An arginine followed by two prolines stood in a loop of the target, a DUF4259 domain-containing protein from Delftia. The site around it included a helical surface bearing leucines and a cysteine, and another loop with a lysine and an aspartate side by side. The binder was an antibody Fv, numbered here sequentially along each chain.

Target sequence: MGTWSTEIFGNDESFHWLGLLERKKDYSLIRESFEEINVAKDSYIEIDLASGALAAAEVIAQAYGHPGSSINIVERIAEWLEFDCIESPSPDLLPMARLAVGRVLRPPCEALEGWQSVEDLEEWCQHVRALQARLNMVS

Starting design: VH: QVQLVQSGSEVKKPGASVTVSCKASGYNVLAYEYHWVRQAPGQGLEWIGWIFLLLGETNYGQKFEDRVSMTRETSISTAYMELRSLRSDDTAVYYCLTLVYTPDNVRDYWGQGTLVTVSS VL: DIQMTQSPSTLSASVGDRVTITCRASQTVDDSLAWYQQKPGKAPNILIYKASKLANGVPARFSGGGSGTEFTLTISGLQPDDFATYYCQQSHGDTWTFGQGTKVEIK

This is the structural model for those sequences.
Amino acid sequence: MGTWSTEIFGNDESFHWLGLLERKKDYSLIRESFEEINVAKDSYIEIDLASGALAAAEVIAQAYGHPGSSINIVERIAEWLEFDCIESPSPDLLPMARLAVGRVLRPPCEALEGWQSVEDLEEWCQHVRALQARLNMVS
Amino acid sequence: QVQLVQSGSEVKKPGASVTVSCKASGYNVLAYEYHWVRQAPGQGLEWIGWIFLLLGETNYGQKFEDRVSMTRETSISTAYMELRSLRSDDTAVYYCLTLVYTPDNVRDYWGQGTLVTVSS
Amino acid sequence: DIQMTQSPSTLSASVGDRVTITCRASQTVDDSLAWYQQKPGKAPNILIYKASKLANGVPARFSGGGSGTEFTLTISGLQPDDFATYYCQQSHGDTWTFGQGTKVEIK
């Protein structure tokens, strides 16, 4: 699985997750992605779990009117939200998203450990922090 | 493949403060939590707290909350532990350590330990 | 903080023995329990994590069991290198707590 940027969707894992979401008509994949990471506590977080949680949080942020900056991703999420999903997000998904993003930013987590340079790690962290901020804009 | 090197031993008087440093070397060392653990002579292990080196977030053991501060300098991959208002029962070897996980395994990396002696 | 109590405090055994050390938590720690070995004058090293998983390079004669509040470390076929002090350690939530230690001595 490849990584080509420090953006949240700059890797194969996140794109694979988005493909799975596009086959769904509800928030069940998103809920499952948050539930798995939010019960992990001090357990090691593998890259597929971390990537799925961040991708799910991007969908929630966008559902509440705070999309990211990658136009291609924003358009795919918008299409799913408008045309494929048959329901609105349950209000509890927002606090679940906030908790999940916070967990990704804590060791032990493969998404933290996988960067080859300090500069790339810090840049990725800025993208995750920006998502965190967008989730916190929702009132 | 992480190496932790701590600052040298210290002798302090009651009421003073001590700062112990822990320099991390290796691959991607900012991505880990660094724990501080002490051991008084002839006694067991006592956890003090941790710091996430990248972001500087900390968590302290309840016993130490009022007296400990952990900081870091990311440009030199170094963690610092300051213990204030020293008492004679703070005499111990102070260790820094980190745990490095893979999906199937863990390795622990320990500093060499720093003896802090508190006496009048 | 979660308190961890080990038993026994000291254990005398012979090479080849099967020994079991028990660790009790004051509240559930799920499977967030580790075991460490320490020899005199040296830093500890991890043996077991997640209650039962072997750390890197740890011989198969070491095994961990239990969950929640009751945990065991078992050494099957004690070797000369195993005479040491053993500590359990919980990592539930954001904090760590060590047990008071169990010294395994040659009989």

Every structure and every effect on binding described here came from computation, and none was measured in an experiment.

## Round 1: heavy-chain 32, 50 and 55

Heavy-chain Tyr32Ser, Trp50Tyr and Leu55Ile replaced side chains that lay against the target's Glu113, Arg106 and Cys125, respectively. In this mutant, predicted binding was greatly diminished from the start. It could not be placed reliably on the target, so there were no new contacts to read. Shrinking two aromatics may have removed too much surface, but no edit could be singled out. The starting design remained the running best.

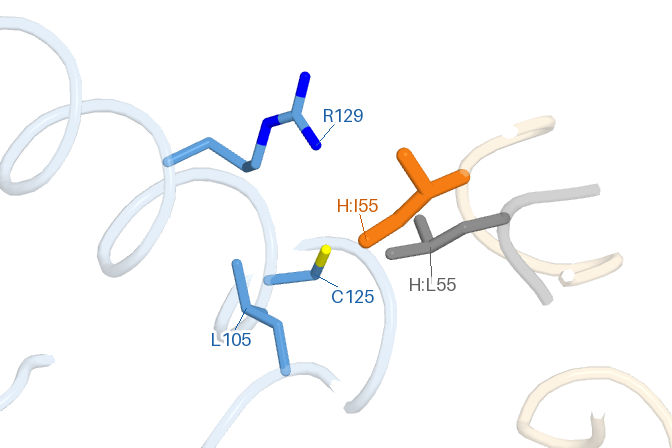
Heavy-chain Leu55Ile near target Leu105, Cys125 and Arg129, with the old side chain gray, the new one orange and target residues blue. The close-ups each come from a single predicted structure, whose polar contacts are dashed; some don't hold up in repeat predictions, and the text doesn't count them.

## Round 2: heavy-chain 31

Here heavy-chain Ala31Tyr was examined, at a CDR-H1 methyl group tucked against target Leu112 and Glu113. Predicted binding was sharply diminished by it, and no dependable pose emerged. A spot that fitted alanine probably had no room for a phenol ring.

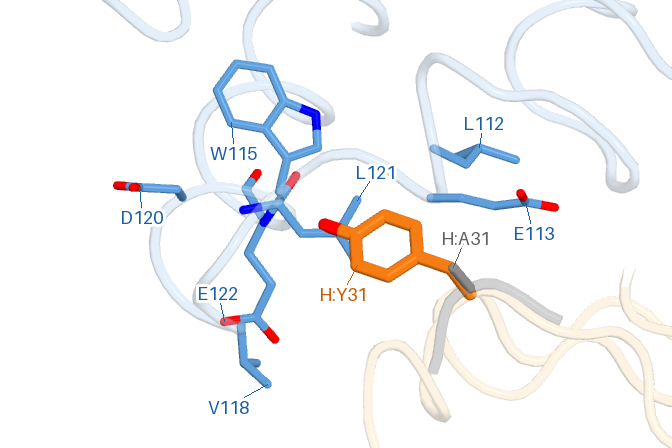
Heavy-chain Ala31Tyr laid onto the earlier design's pose, among target Leu112, Glu113, Trp115 and Leu121.

## Round 3: light-chain 91

Light-chain Ser91Asp changed a CDR-L3 serine that was hydrogen-bonded to target Asp42. Relative to the running best, it made the modelled interaction far weaker. The geometry was left uncertain, but the likely trouble was trading a hydroxyl donor for a carboxylate facing another carboxylate.

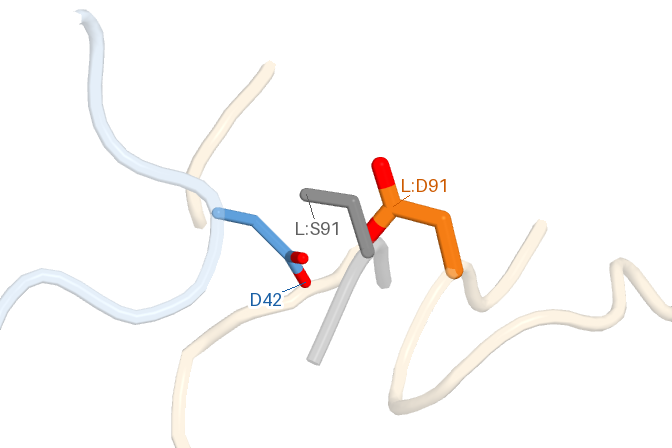
Light-chain Ser91Asp beside target Asp42.

## Round 4: heavy-chain 52 and 102, light-chain 93

Heavy-chain Phe52Tyr and Thr102Val came with light-chain Gly93Ala. The phenylalanine, in CDR-H2, rested on target Pro107 and Leu112, the threonine grazed target Tyr44, and the glycine had no lasting partner. Together the edits likely made a looser binder than the running best, as computed.

The new tyrosine hydrogen-bonded to the backbone of target Leu105 and lay along Leu105, Arg106 and Pro107, leaving Leu112. The other two positions behaved as before. Heavy-chain Asn28, Ala31 and Leu55 lost contact with target Trp115, Glu113 and Cys125, respectively, so accommodating the hydroxyl may have disturbed its surroundings, though this round did not isolate it.

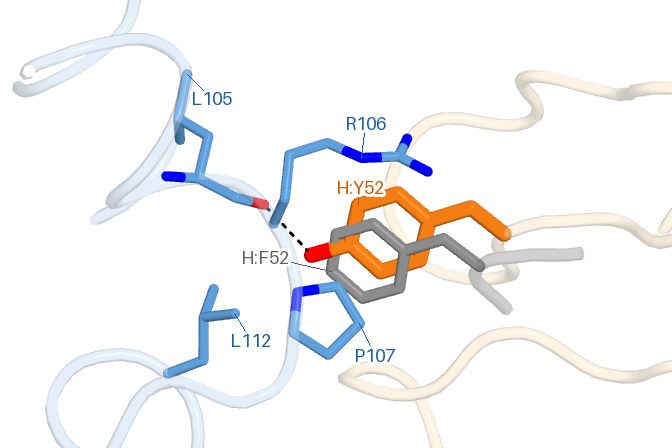
Heavy-chain Phe52Tyr with target Leu105, Arg106, Pro107 and Leu112.

## Round 5: heavy-chain 52, light-chain 92

Heavy-chain Phe52Leu removed the ring over target Pro107 and Leu112, while light-chain His92Phe replaced a residue that only brushed target Lys41. Per the model, the pair probably impaired recognition severely, and no convincing complex formed. Aromatic faces stack well on proline, so losing the ring was a plausible cause, although the two edits were not separated.

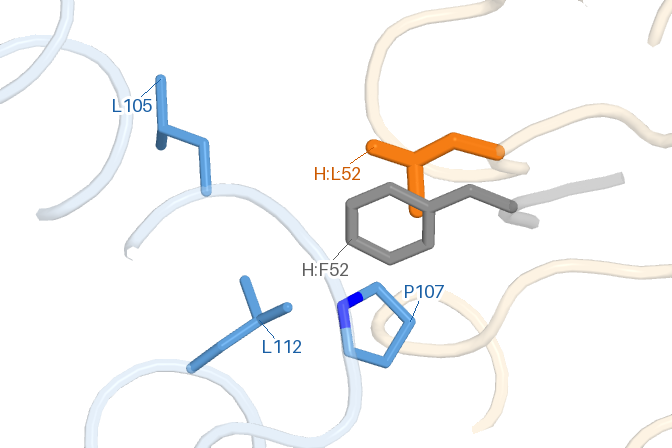
Heavy-chain Phe52Leu with target Leu105, Pro107 and Leu112.

## Round 6: heavy-chain 28, light-chain 92

Heavy-chain Asn28Ser was paired with light-chain His92Tyr. The asparagine leaned on target Glu113 and hydrogen-bonded to the backbone of Glu113 and Trp115, while the histidine skimmed target Lys41. In this mutant, predicted binding was enhanced, and it became the running best.

The serine stayed against target Glu113 but bonded to the Gly114 backbone, and the new tyrosine found no steady partner. Heavy-chain Tyr27 moved from target Trp115 and Gln116 to Gly114, heavy-chain Leu30 reached target Leu121, and heavy-chain Tyr32 eased off target Glu113. The shorter side chain may have let CDR-H1 settle more comfortably, but the gain belonged to the pair.

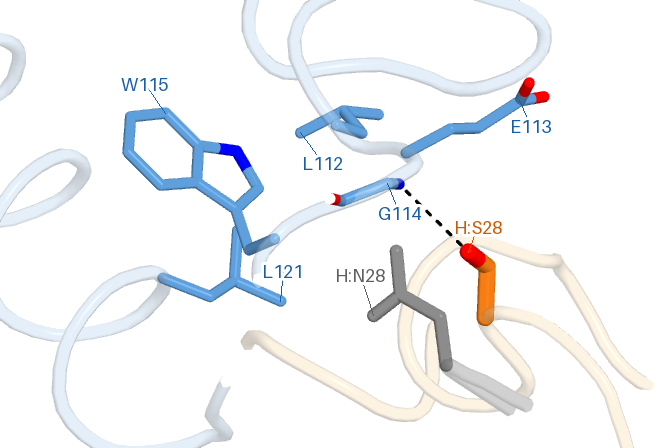
Heavy-chain Asn28Ser with target Glu113, Gly114 and Trp115.

## Round 7: heavy-chain 32 and 103, light-chain 32

Heavy-chain Tyr32Lys and Pro103Arg joined light-chain Ser32Arg. The tyrosine now only grazed target Pro107 and Glu113, the CDR-H3 proline sat against target Tyr44 and Glu46, and the serine hydrogen-bonded to target Asp42. Relative to the running best, these edits made the computed interaction much weaker, leaving no trustworthy pose. Each new positive charge had an acidic target residue nearby, so I suspected crowding or the loss of proline's rigidity.

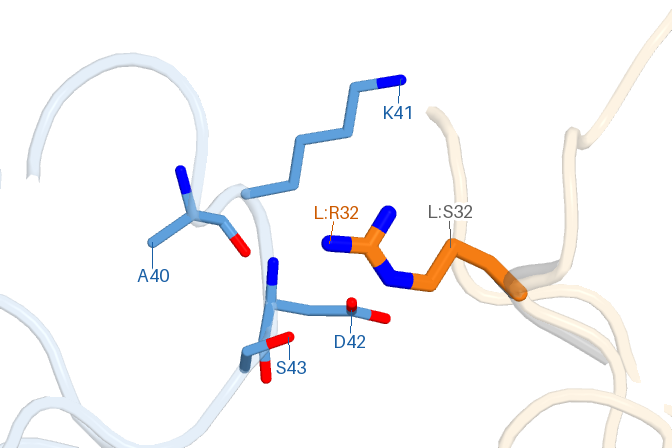
Light-chain Ser32Arg laid onto the earlier design's pose, beside target Ala40, Lys41, Asp42 and Ser43.

## Round 8: heavy-chain 33, light-chain 30

Heavy-chain Glu33Trp and light-chain Asp30Tyr replaced two acids, the first touching target Pro107 and the second salt-bridged to target Lys41. The predicted result was a far looser binder than the running best, with no settled placement. Bulky neutral rings presumably suited the surroundings of target Arg106 and Lys41 poorly, though either edit could have dominated.

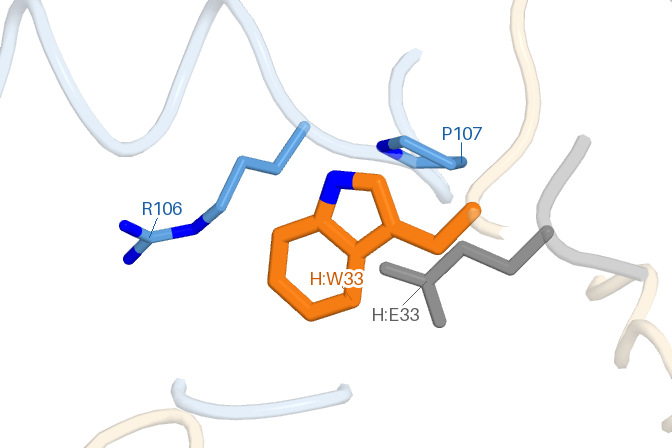
Heavy-chain Glu33Trp with target Arg106 and Pro107.

## Round 9: light-chain 32

Light-chain Ser32Asp alone replaced the CDR-L1 hydroxyl bonded to target Asp42. Per the model, it probably impaired recognition of the target. The new carboxylate sat close to that same aspartate, and light-chain Lys50 lost its salt bridge to it, consistent with like charges repelling.

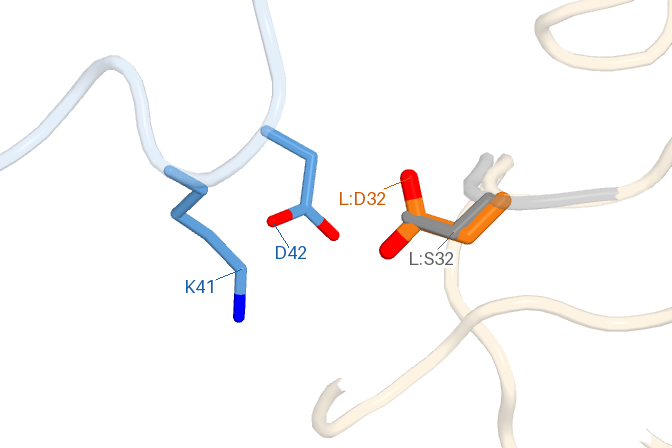
Light-chain Ser32Asp with target Lys41 and Asp42.

## Round 10: heavy-chain 33 and 105, light-chain 32

Light-chain Ser32Asp returned with heavy-chain Glu33Asp and Asn105Ser. Beforehand, the serine bonded to target Asp42, the glutamate touched target Pro107, and the asparagine had no regular contact. In this mutant, predicted binding was enhanced, and all three edits entered the running best.

Heavy-chain Asp33 formed a salt bridge with target Arg106, as did heavy-chain Glu57, while heavy-chain Trp50 lay against the arginine and light-chain Asp94 let go of it. Heavy-chain Tyr32 gained a hydrogen bond to target Glu113, heavy-chain Tyr101 left target Tyr44, and the new serine stayed unengaged. Light-chain Asp32 still faced a like charge. Since it had hurt alone, the heavy-chain edits apparently outweighed it, most plausibly through the shorter acid organizing contacts around the arginine.

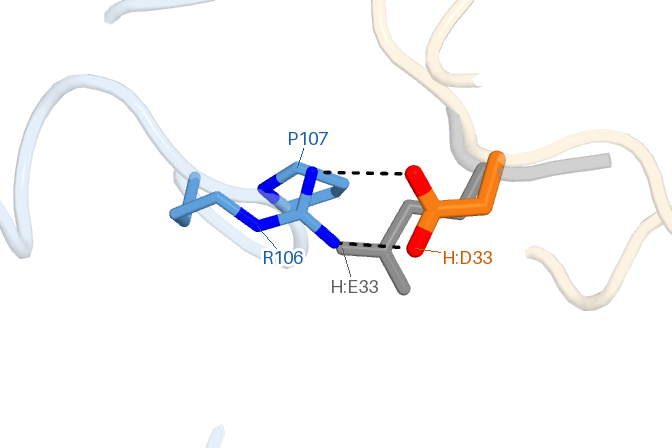
Heavy-chain Glu33Asp with target Arg106 and Pro107.

## Round 11: heavy-chain 52

Here heavy-chain Phe52Trp was examined, at the ring resting on target Pro107. Predicted binding was diminished by it. The indole spread across target Leu105, Arg106, Pro107 and Leu112, and heavy-chain Tyr101 regained target Tyr44. However, hydrogen bonds from heavy-chain Tyr32 and Thr74 to target Glu113 and Glu122 disappeared. The larger ring seemed to buy local contact at the expense of fit elsewhere.

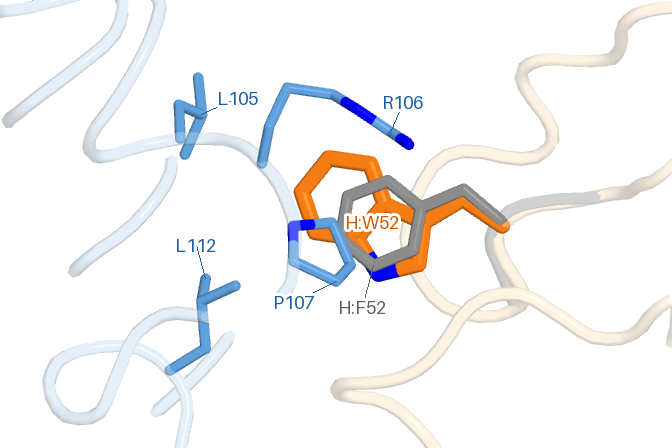
Heavy-chain Phe52Trp with target Leu105, Arg106, Pro107 and Leu112.

## Round 12: heavy-chain 28 and 33, light-chain 53

Heavy-chain Ser28Asn and Asp33Leu came with light-chain Lys53Asn. The serine engaged target Glu113 and Gly114, the aspartate paired with target Arg106, and the lysine had no stable partner. Relative to the running best, the edits made the modelled interaction weaker.

The restored heavy-chain Asn28 bonded to the backbone of target Leu112, Glu113 and Trp115, and CDR-H1 largely resumed its starting contacts. The leucine touched target Pro107 but could not replace the salt bridge, and light-chain Asn53 stayed uninvolved. Either heavy-chain edit could have explained the loss.

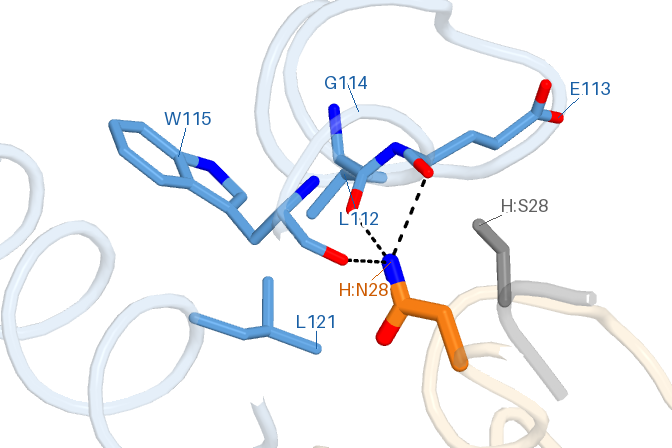
Heavy-chain Ser28Asn with target Leu112, Glu113, Gly114 and Trp115.

## Round 13: heavy-chain 32 and 33

Heavy-chain Tyr32Lys and Asp33Leu changed neighbours that made a hydrogen bond to target Glu113 and a salt bridge to target Arg106. The pair was predicted to make a much looser binder than the running best. The lysine scarcely reached target Pro107 and Glu113, forming no ion pair, and the leucine again settled on that proline. Heavy-chain Ser28 switched its backbone bond from target Gly114 to Glu113. Giving up both polar anchors for light contact was the likely cost.

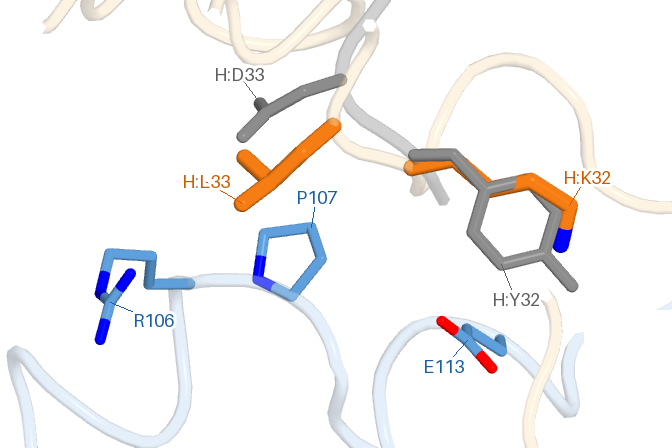
Heavy-chain Asp33Leu and Tyr32Lys with target Arg106, Pro107 and Glu113.

## Round 14: heavy-chain 28 and 33, light-chain 92

Heavy-chain Ser28Asn and Asp33Leu again replaced the partners of target Glu113, Gly114 and Arg106, now with light-chain Tyr92His at a position lacking steady contact. Per the model, the set probably impaired recognition severely.

The asparagine bonded to the backbone of target Glu113 and Trp115, the leucine met target Pro107, and the histidine brushed target Lys41 and Asp42. The missing salt bridge was again a suspect. The steeper fall than in round 12 hinted that light-chain Tyr92 mattered, though the contacts did not explain how.

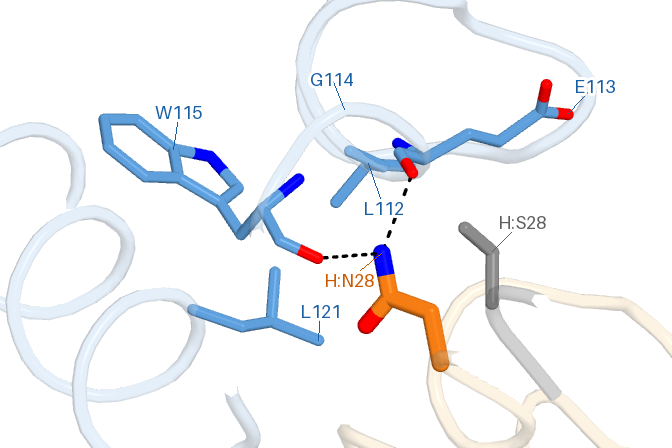
Heavy-chain Ser28Asn beside target Glu113, Gly114 and Trp115.

## Round 15: heavy-chain 54

Heavy-chain Leu54Ile moved the branch point of a CDR-H2 side chain lying against target Leu121. In this mutant, predicted binding was enhanced, and it became the running best. The isoleucine kept that contact, heavy-chain Phe52 gained target Leu105, and heavy-chain Leu55 gained target Leu105 and Cys125. Branching nearer the backbone probably seated the loop more snugly on the helical surface, enough to offset a lost hydrogen bond between heavy-chain Tyr32 and target Glu113.

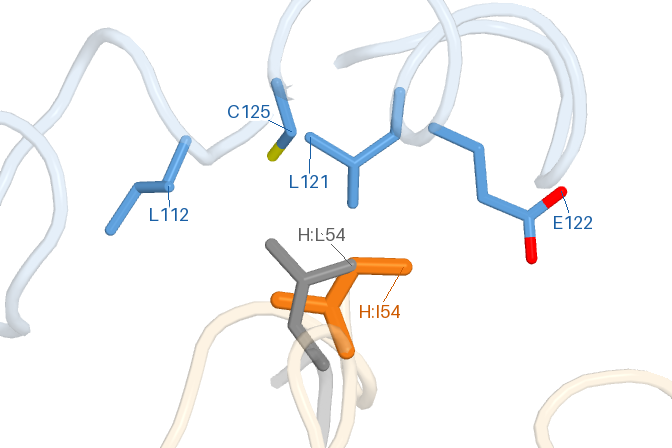
Heavy-chain Leu54Ile with target Leu112, Leu121, Glu122 and Cys125.

## Round 16: heavy-chain 52

Heavy-chain Phe52Tyr was examined alone here, with the ring now covering target Leu105, Pro107 and Leu112. Predicted binding was greatly diminished by it. The tyrosine again bonded to the target's Leu105 backbone and lay against Arg106 and Pro107, but left Leu112. The pose shifted, and heavy-chain Leu55 lost target Leu105. As in round 4, satisfying the hydroxyl apparently pulled the ring from its hydrophobic seat.

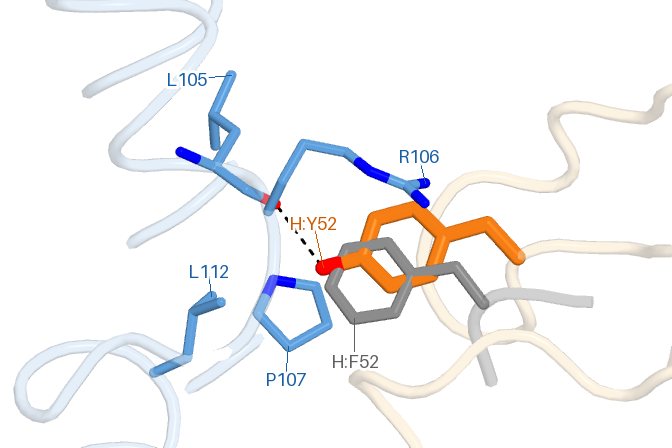
Heavy-chain Phe52Tyr beside target Leu105, Arg106, Pro107 and Leu112.

## The final design

The overall best came from round 15 and was predicted to bind far better than the start, with a confidently modelled interface. It carried heavy-chain Asn28Ser, Glu33Asp, Leu54Ile and Asn105Ser, and light-chain Ser32Asp and His92Tyr.

Final sequence: VH: QVQLVQSGSEVKKPGASVTVSCKASGYSVLAYDYHWVRQAPGQGLEWIGWIFLILGETNYGQKFEDRVSMTRETSISTAYMELRSLRSDDTAVYYCLTLVYTPDSVRDYWGQGTLVTVSS VL: DIQMTQSPSTLSASVGDRVTITCRASQTVDDDLAWYQQKPGKAPNILIYKASKLANGVPARFSGGGSGTEFTLTISGLQPDDFATYYCQQSYGDTWTFGQGTKVEIK

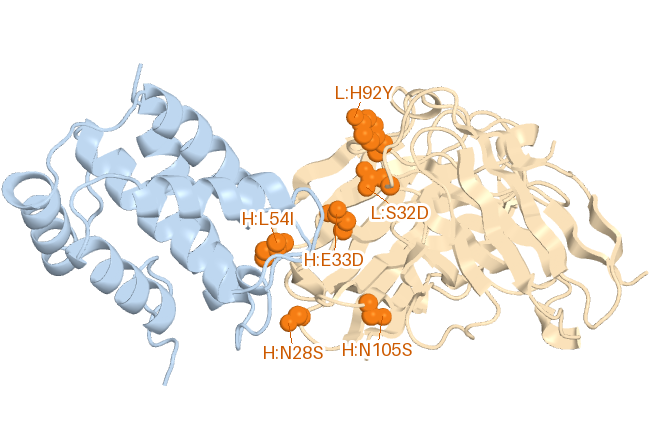
The whole final complex, with the target pale blue, the binder pale orange and side chains that differ from the start as orange spheres.

## What this target wanted

The predictions favored acids around target Arg106, supplied by heavy-chain Asp33 and Glu57, with heavy-chain Trp50 alongside. Every variant with leucine or tryptophan at heavy-chain 33 fared worse, though always in company with other edits. They also favored precisely shaped hydrophobic side chains: heavy-chain Phe52 over target Leu105, Pro107 and Leu112, and heavy-chain Ile54 and Leu55 on target Leu121 and Cys125. Neither a hydroxyl nor a larger ring improved on that phenylalanine. Along target Leu112 to Gly114, they favored small residues, heavy-chain Ala31 and probably Ser28.

Near target Asp42, the predictions favored light-chain Ser91 and retained a salt bridge from light-chain Lys50. They disfavored added acids there, and light-chain Asp32 probably survived only as a passenger. Above all, they argued against bulk in close quarters and against new contacts that displaced their neighbours.